Interviewer: How does a binder cover exposed hydrophobic side chains while satisfying the histidine, amides and backbone groups around them? That is the problem at this site on a bacterial HypC/HybG/HupF family hydrogenase formation chaperone.

The target sequence is: MCLAIPMKVIEVKEETAKVECEGIIRDVNIQFLKGVKKGDYLIIHAGIAIEKLDKKEAEKTLRIIKNEIYR

The starting nanobody is: QVQLQESGGGLVQAGGSLRLSCAASGTDEIIQAMGWYRQAPGKERELVAGILIDGFAFYADSVKSRFTISRDNAKNTVYLQMNSLKPEDTAVYYCAALLDSPGSPMYWGQGTQVTVSS

The two are predicted to dock like this:
Amino acid sequence: MCLAIPMKVIEVKEETAKVECEGIIRDVNIQFLKGVKKGDYLIIHAGIAIEKLDKKEAEKTLRIIKNEIYR
Amino acid sequence: QVQLQESGGGLVQAGGSLRLSCAASGTDEIIQAMGWYRQAPGKERELVAGILIDGFAFYADSVKSRFTISRDNAKNTVYLQMNSLKPEDTAVYYCAALLDSPGSPMYWGQGTQVTVSS
Repeated sequence: MCLAIPMKVIEVKEETAKVECEGIIRDVNIQFLKGVKKGDYLIIHAGIAIEKLDKKEAEKTLRIIKNEIYR
Repeated sequence: QVQLQESGGGLVQAGGSLRLSCAASGTDEIIQAMGWYRQAPGKERELVAGILIDGFAFYADSVKSRFTISRDNAKNTVYLQMNSLKPEDTAVYYCAALLDSPGSPMYWGQGTQVTVSS
């Protein structure tokens, strides 16, 4: 489940981006955000990107989430 | 063609409150998301708050705990309650709306001035 998990941008079009998490690829709307580019990490809700995370923060968040799942 | 009408802007002293409203009209399509942006002189327009049709709200860090966004889906209207206003909140506030349609642009209001005096 990637609802609250940072998803990595793998492709950008005008108003949408393809994002990926754990092998799952989705199209999301990026119109709320500026400057979205390949390699960015996004927080998605209901198919809409609501926040762009710094790469280091996203990787830290993913590590924390992985540790909580494996407890 | 979506039309957005803002209201509620004005002049207020620091520490005061204002409530902005924005009503959307001119479409039968679902408005998936509504929100507020602001632009101060010499600065880029920035996201203040957004709210999705399911009620999920998100905020810029600078306004968290002071501002509350809400929406009335039956009226296609979004509200921004602004408490504990600071002079740095002075800006033109723009309403924005995003339809639940692929390829639709973001729609913008004309803006309402909020001025916070010290």

Designer: Every structure here is computed, and every binding outcome is inferred from those models rather than measured. Numbering is sequential along each chain, without an antibody scheme. Initially, binder Ala33, Tyr37, Leu47, Phe58 and Met106 surround target Phe32, while binder Leu52, Asp54 and Phe56 meet target His45.

Interviewer: The first candidate combines p.Phe56Tyr in CDR2 with p.Leu98Lys in CDR3. Phe56 rests against target His45 and Ile50; Leu98 grazes target Asn29, Gln31, Phe32 and Ile48. Does the grip weaken or strengthen?

Designer: It is predicted to weaken, so the start remains the running best. No reliable binding arrangement emerges. Lysine may bring charge into hydrophobic surroundings, but the mutations aren't separated.

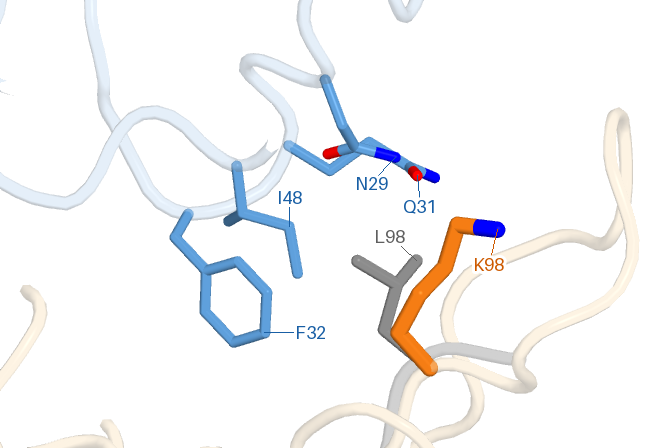
Binder p.Leu98Lys beside target Asn29, Gln31, Phe32 and Ile48, with the old side chain gray, the new one orange and target residues blue. Only one of the repeated predictions is pictured each time, with dashes for its possible hydrogen bonds; a bond that most other predictions lack is treated as absent in the text.

Interviewer: Take p.Gln32Asn in CDR1 with p.Gly103Asp in CDR3. Gln32 lies against target Ile48, and Gly103 just reaches target Glu15. Is this a better binder than the running best?

Designer: Yes, it is predicted to be better, and both mutations carry forward. Asn32 keeps the Ile48 contact and hydrogen-bonds to the target's Ala46 backbone, while Asp103 only skims target Glu15, Thr16 and Asn29. Binder Pro102 and Ser104 gain backbone hydrogen bonds to target Asn29. The shorter amide may sit better, though either mutation could be responsible.

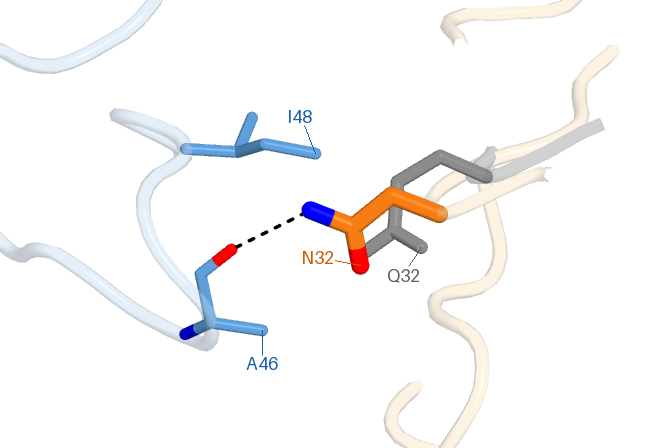
Binder p.Gln32Asn beside target Ala46 and Ile48.

Interviewer: In CDR3, p.Ser104Val replaces a serine making backbone hydrogen bonds to target Asn29 and Gln31. Is binding increased, decreased or unchanged?

Designer: Essentially unchanged in the prediction, so serine stays. Valine keeps only the Gln31 bond, and binder Asn32 loses its contacts and Pro102 its hydrogen bond. Possibly in compensation, binder Tyr37 bonds to the target's Phe32 backbone and binder Leu98 meets target Gln31.

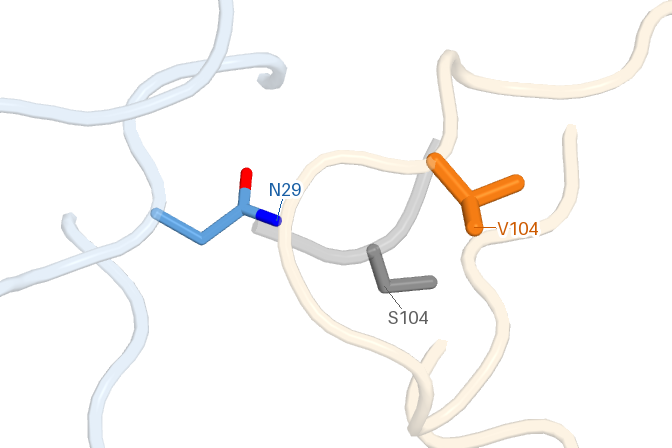
Binder p.Ser104Val beside target Asn29.

Interviewer: Next door, p.Pro105Ala removes a proline that hardly contacts target Gln31. Would it bind less well?

Designer: Yes, less well by prediction, with no convincing placement on the target. Proline stays. Its ring restricts the backbone, so it may help shape CDR3 despite touching so little.

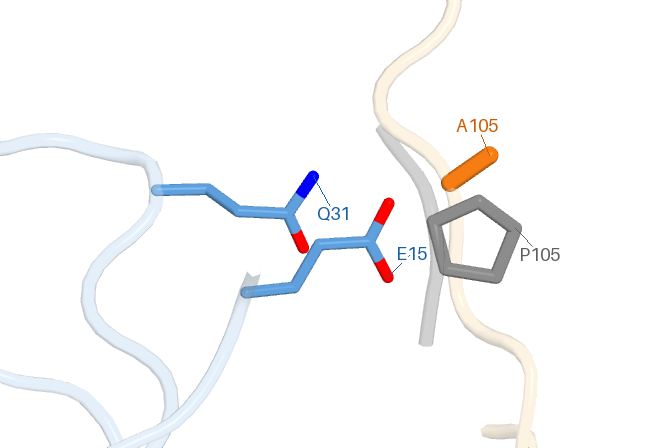
Binder p.Pro105Ala beside target Glu15 and Gln31.

Interviewer: Would you expect p.Ser104His, again replacing the serine bonded to target Asn29 and Gln31, to destabilise the complex?

Designer: Yes, the modelled complex is destabilised, and serine stays. The binding geometry is uncertain. Since valine is tolerated, the larger imidazole may be harder for this loop to accommodate.

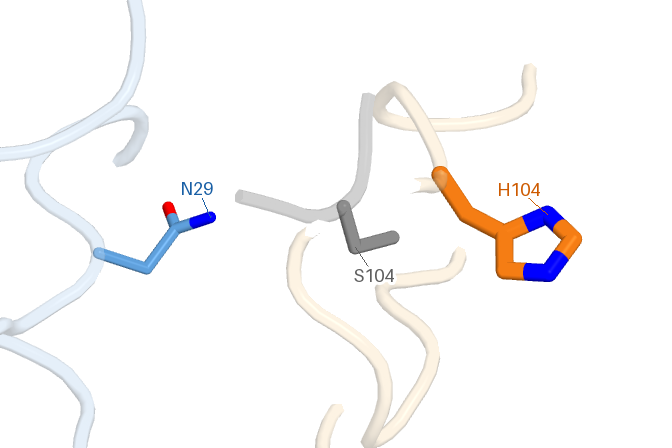
Binder p.Ser104His laid onto the earlier design's pose, beside target Asn29.

Interviewer: In CDR2, Leu52 leans on target His45. Does p.Leu52Thr improve binding, or is it a liability?

Designer: It greatly improves predicted binding and joins the running best. Threonine touches the same histidine, so the contacts don't explain the gain. A smaller, partly polar side chain may fit more comfortably beside that ring.

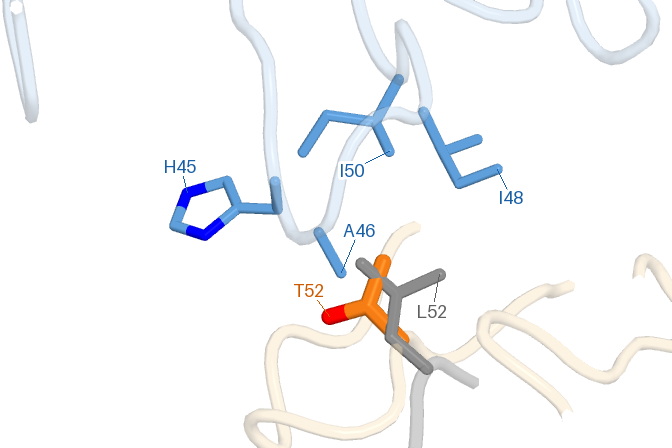
Binder p.Leu52Thr beside target His45, Ala46, Ile48 and Ile50.

Interviewer: Then p.Thr52Phe puts an aromatic ring where threonine meets target His45. Does that loosen or tighten the grip?

Designer: It loosens the predicted grip sharply, so threonine stays. Phenylalanine reaches target His45, Ala46, Ile48 and Ile50, but binder Asn32 comes off target Ile48 and binder Pro102 off target Asp27. Its bulk probably displaces other parts of the interface: touching more need not mean fitting better.

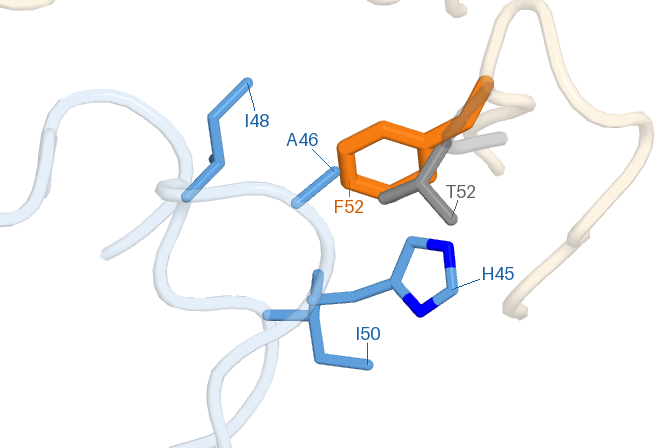
Binder p.Thr52Phe beside target His45, Ala46, Ile48 and Ile50.

Interviewer: Still in CDR2, p.Ile53His comes with p.Phe56Ile. Ile53 brushes target Ala46, and Phe56 covers target His45 and Ile50. Is this candidate better than the running best?

Designer: No, it is predicted to be poorer, and neither mutation stays. His53 still only brushes Ala46, while Ile56 keeps His45 but loses Ile50. That lost packing might matter in this setting, but so might the new histidine's polarity.

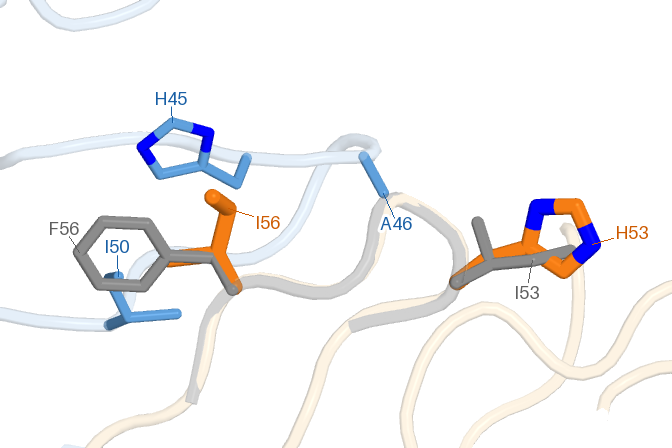
Binder p.Phe56Ile and p.Ile53His beside target His45, Ala46 and Ile50.

Interviewer: Consider p.Asp54Thr in CDR2 with p.Pro102Trp in CDR3. Asp54 hydrogen-bonds to target His45; Pro102 sits against target Asp27 and makes a backbone bond to target Asn29. How would you classify the effect?

Designer: Predicted binding is greatly decreased, and both are dropped. The model finds no dependable arrangement. Losing the carboxylate beside histidine could hurt, as could exchanging compact proline for bulky tryptophan.

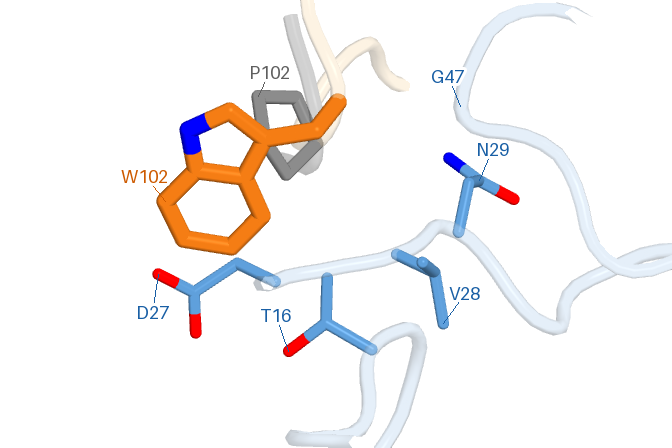
Binder p.Pro102Trp beside target Thr16, Asp27, Val28, Asn29 and Gly47.

Interviewer: In CDR2, p.Phe56Gln and p.Phe58Leu replace two rings. Phe56 contacts target His45 and Ile50, and Phe58 target Phe32 and Ile50. Would this bind less well?

Designer: No, it is expected to bind better, and both carry forward. Gln56 touches only His45, while Leu58 keeps both partners. Binder Ala33 and Thr52 now reach target Ile48, and binder Asn32 settles against target Ala46, although binder Met106 loses a backbone bond to target Gln31. Slimmer side chains may allow closer seating, but neither earns the credit alone.

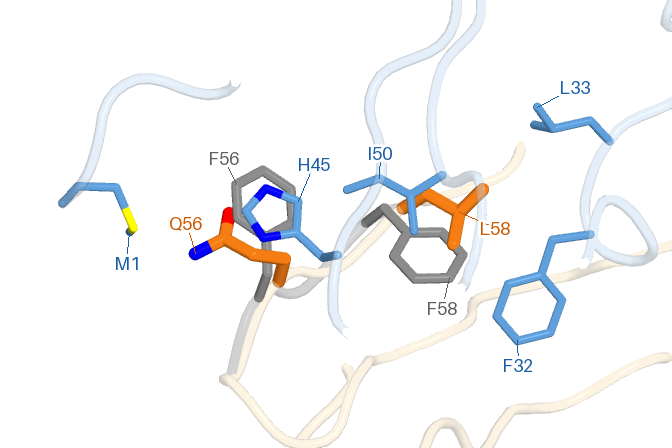
Binder p.Phe58Leu and p.Phe56Gln beside target Met1, Phe32, Leu33, His45 and Ile50.

Interviewer: In CDR3, Leu98 now nestles against target Asn29, Phe32 and Ile48, while Pro105 grazes target Gln31. Would p.Leu98Met with p.Pro105Asn destabilise the complex?

Designer: Yes, that is the prediction, so neither stays. Met98 adds target Gln31 to leucine's partners, Asn105 has no lasting contact, and binder Pro102 and Ser104 lose their bonds to target Asn29. Pro102 also leaves target Asp27. A looser loop would fit the earlier alanine result at 105, though methionine may contribute.

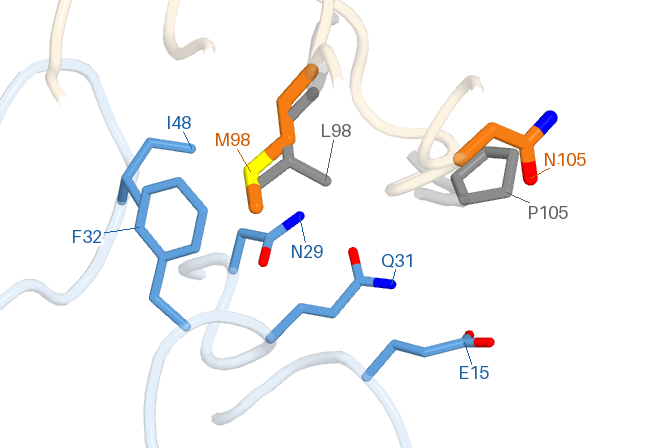
Binder p.Leu98Met and p.Pro105Asn beside target Glu15, Asn29, Gln31, Phe32 and Ile48.

Interviewer: Gly50 in CDR2 makes only glancing contact with target Phe32. Is p.Gly50Glu an improvement or a liability?

Designer: A severe predicted liability, so glycine stays. No credible complex forms in the model. Glutamate probably forces both bulk and charge into a tight hydrophobic space.

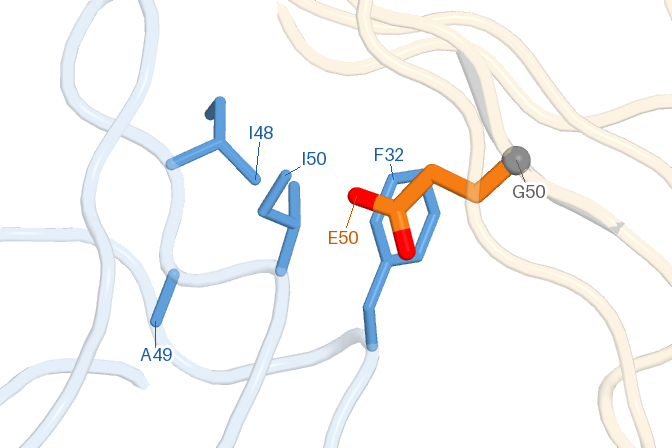
Binder p.Gly50Glu laid onto the earlier design's pose, beside target Phe32, Ile48, Ala49 and Ile50.

Interviewer: Now p.Asp54Thr pairs with p.Leu98Phe. Asp54 both touches and hydrogen-bonds to target His45, and Leu98 meets target Asn29, Phe32 and Ile48. Weaker grip or stronger?

Designer: Much weaker, as computed, and the running best stands. The binder's placement is unresolved. Threonine may forfeit the hydrogen bond, or phenylalanine may overfill leucine's space.

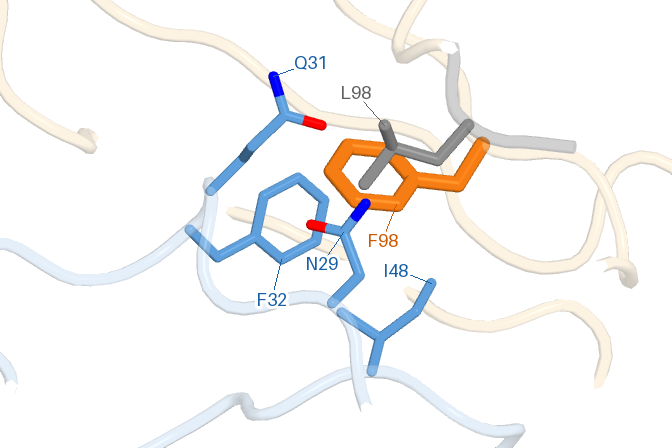
Binder p.Leu98Phe beside target Asn29, Gln31, Phe32 and Ile48.

Interviewer: Pro102 lies along target Asp27 and Val28. It and Ser104 make backbone bonds to target Asn29, and Ser104 also to target Gln31. Does p.Pro102Asp with p.Ser104Gly make a better binder?

Designer: No, a far poorer one by prediction, and neither is kept. Asp102 retains only the Asp27 contact and Gly104 only the Gln31 bond. Added flexibility may undo the pairing with Asn29, and the facing aspartates may repel.

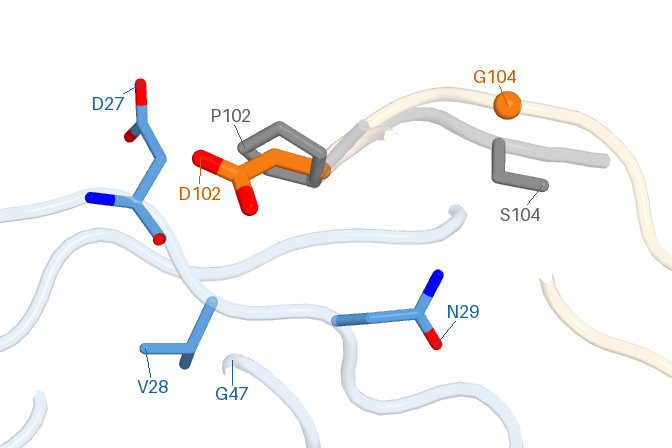
Binder p.Pro102Asp and p.Ser104Gly beside target Asp27, Val28, Asn29 and Gly47.

Interviewer: Classify p.Asp54Ser with p.Ser104Gln, replacing the aspartate bonded to target His45 and the serine bonded to target Asn29 and Gln31.

Designer: Modelled binding is greatly decreased, so both are discarded. With no trustworthy arrangement, I can only infer that serine substitutes poorly for the carboxylate, or that glutamine, like histidine, is awkward at 104.

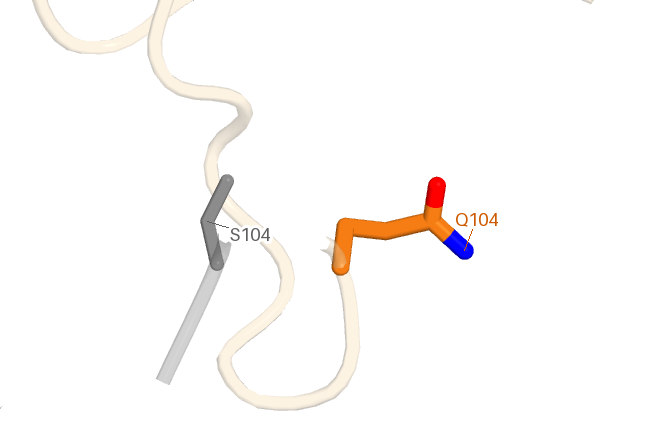
Binder p.Ser104Gln laid onto the earlier design's pose, with no target residue close enough to draw.

Interviewer: Leu58 touches target Phe32 and Ile50, and Leu98 target Asn29, Phe32 and Ile48. Would p.Leu58Met with p.Leu98Phe bind less well?

Designer: Yes, far less well in the prediction, and both leucines stay. No clear binding mode appears. Crowding around target Phe32 is plausible, although phenylalanine at 98 again comes with another mutation.

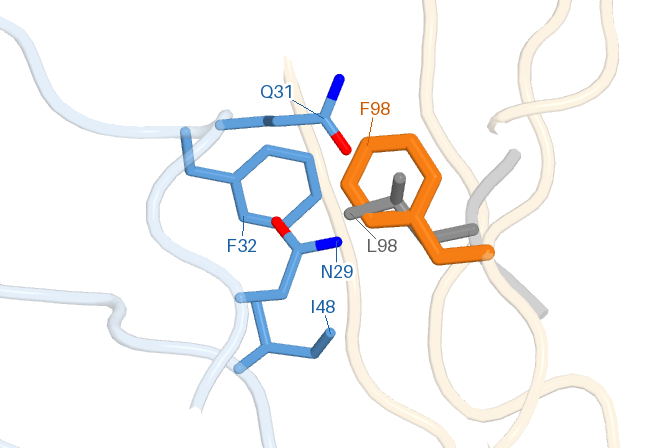
Binder p.Leu98Phe among target Asn29, Gln31, Phe32 and Ile48.

Interviewer: Pro102 contacts target Asp27 and Val28 and bonds to target Asn29, while Asp103 skims target Glu15 and Thr16. Would p.Pro102Ser with p.Asp103Lys destabilise the complex?

Designer: Yes, it is expected to be less stable, and neither is kept. Ser102 holds only Asp27, Lys103 finds no consistent partner, and binder Ser104 loses both backbone bonds. Removing proline may relax the loop, though the charge reversal could also matter.

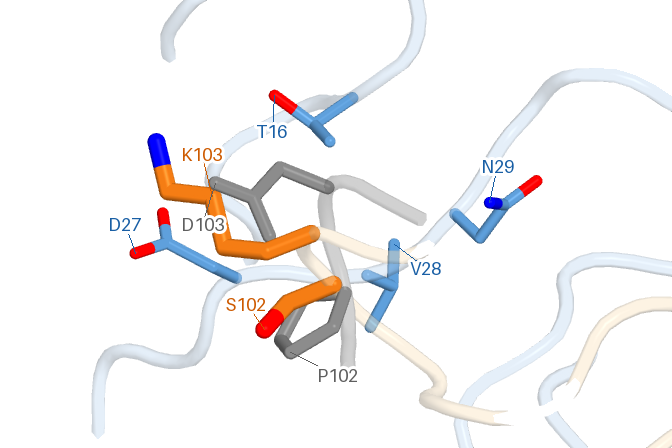
Binder p.Pro102Ser and p.Asp103Lys beside target Thr16, Asp27, Val28 and Asn29.

Interviewer: Which design is best overall?

Designer: The one carrying p.Gln32Asn, p.Leu52Thr, p.Phe56Gln, p.Phe58Leu and p.Gly103Asp. It is predicted to bind far better than the start, with a confidently modelled interface.

Its sequence is: QVQLQESGGGLVQAGGSLRLSCAASGTDEIINAMGWYRQAPGKERELVAGITIDGQALYADSVKSRFTISRDNAKNTVYLQMNSLKPEDTAVYYCAALLDSPDSPMYWGQGTQVTVSS

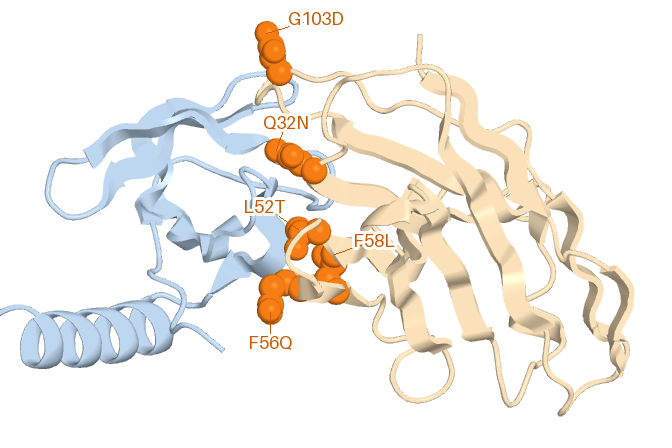
The whole final complex, with the target pale blue, the binder pale orange and side chains that differ from the start as orange spheres.

Interviewer: So what does this target want from a binder?

Designer: The predictions favor moderately sized hydrophobic side chains around target Phe32, Ile48 and Ile50. Binder Leu58 and Leu98 supply them, with Ala33, Met106 and framework Tyr37 and Leu47 completing the enclosure of Phe32, and Gly50 apparently leaving room.

Around target His45, they favor polar binder residues: small Thr52, the clearest single gain, alongside Gln56 and hydrogen-bonding Asp54. Binder Asn32 offers a short amide to the target's Ala46 backbone. The evidence for those last three comes only from paired mutations.

Along target Asp27 to Gln31, they favor backbone hydrogen bonds from binder Pro102 and Ser104, probably braced by Pro105. They argue against removing those prolines, placing glutamate at 50, phenylalanine at 52 or histidine at 104, and, less certainly, adding charge or an aromatic ring at 98.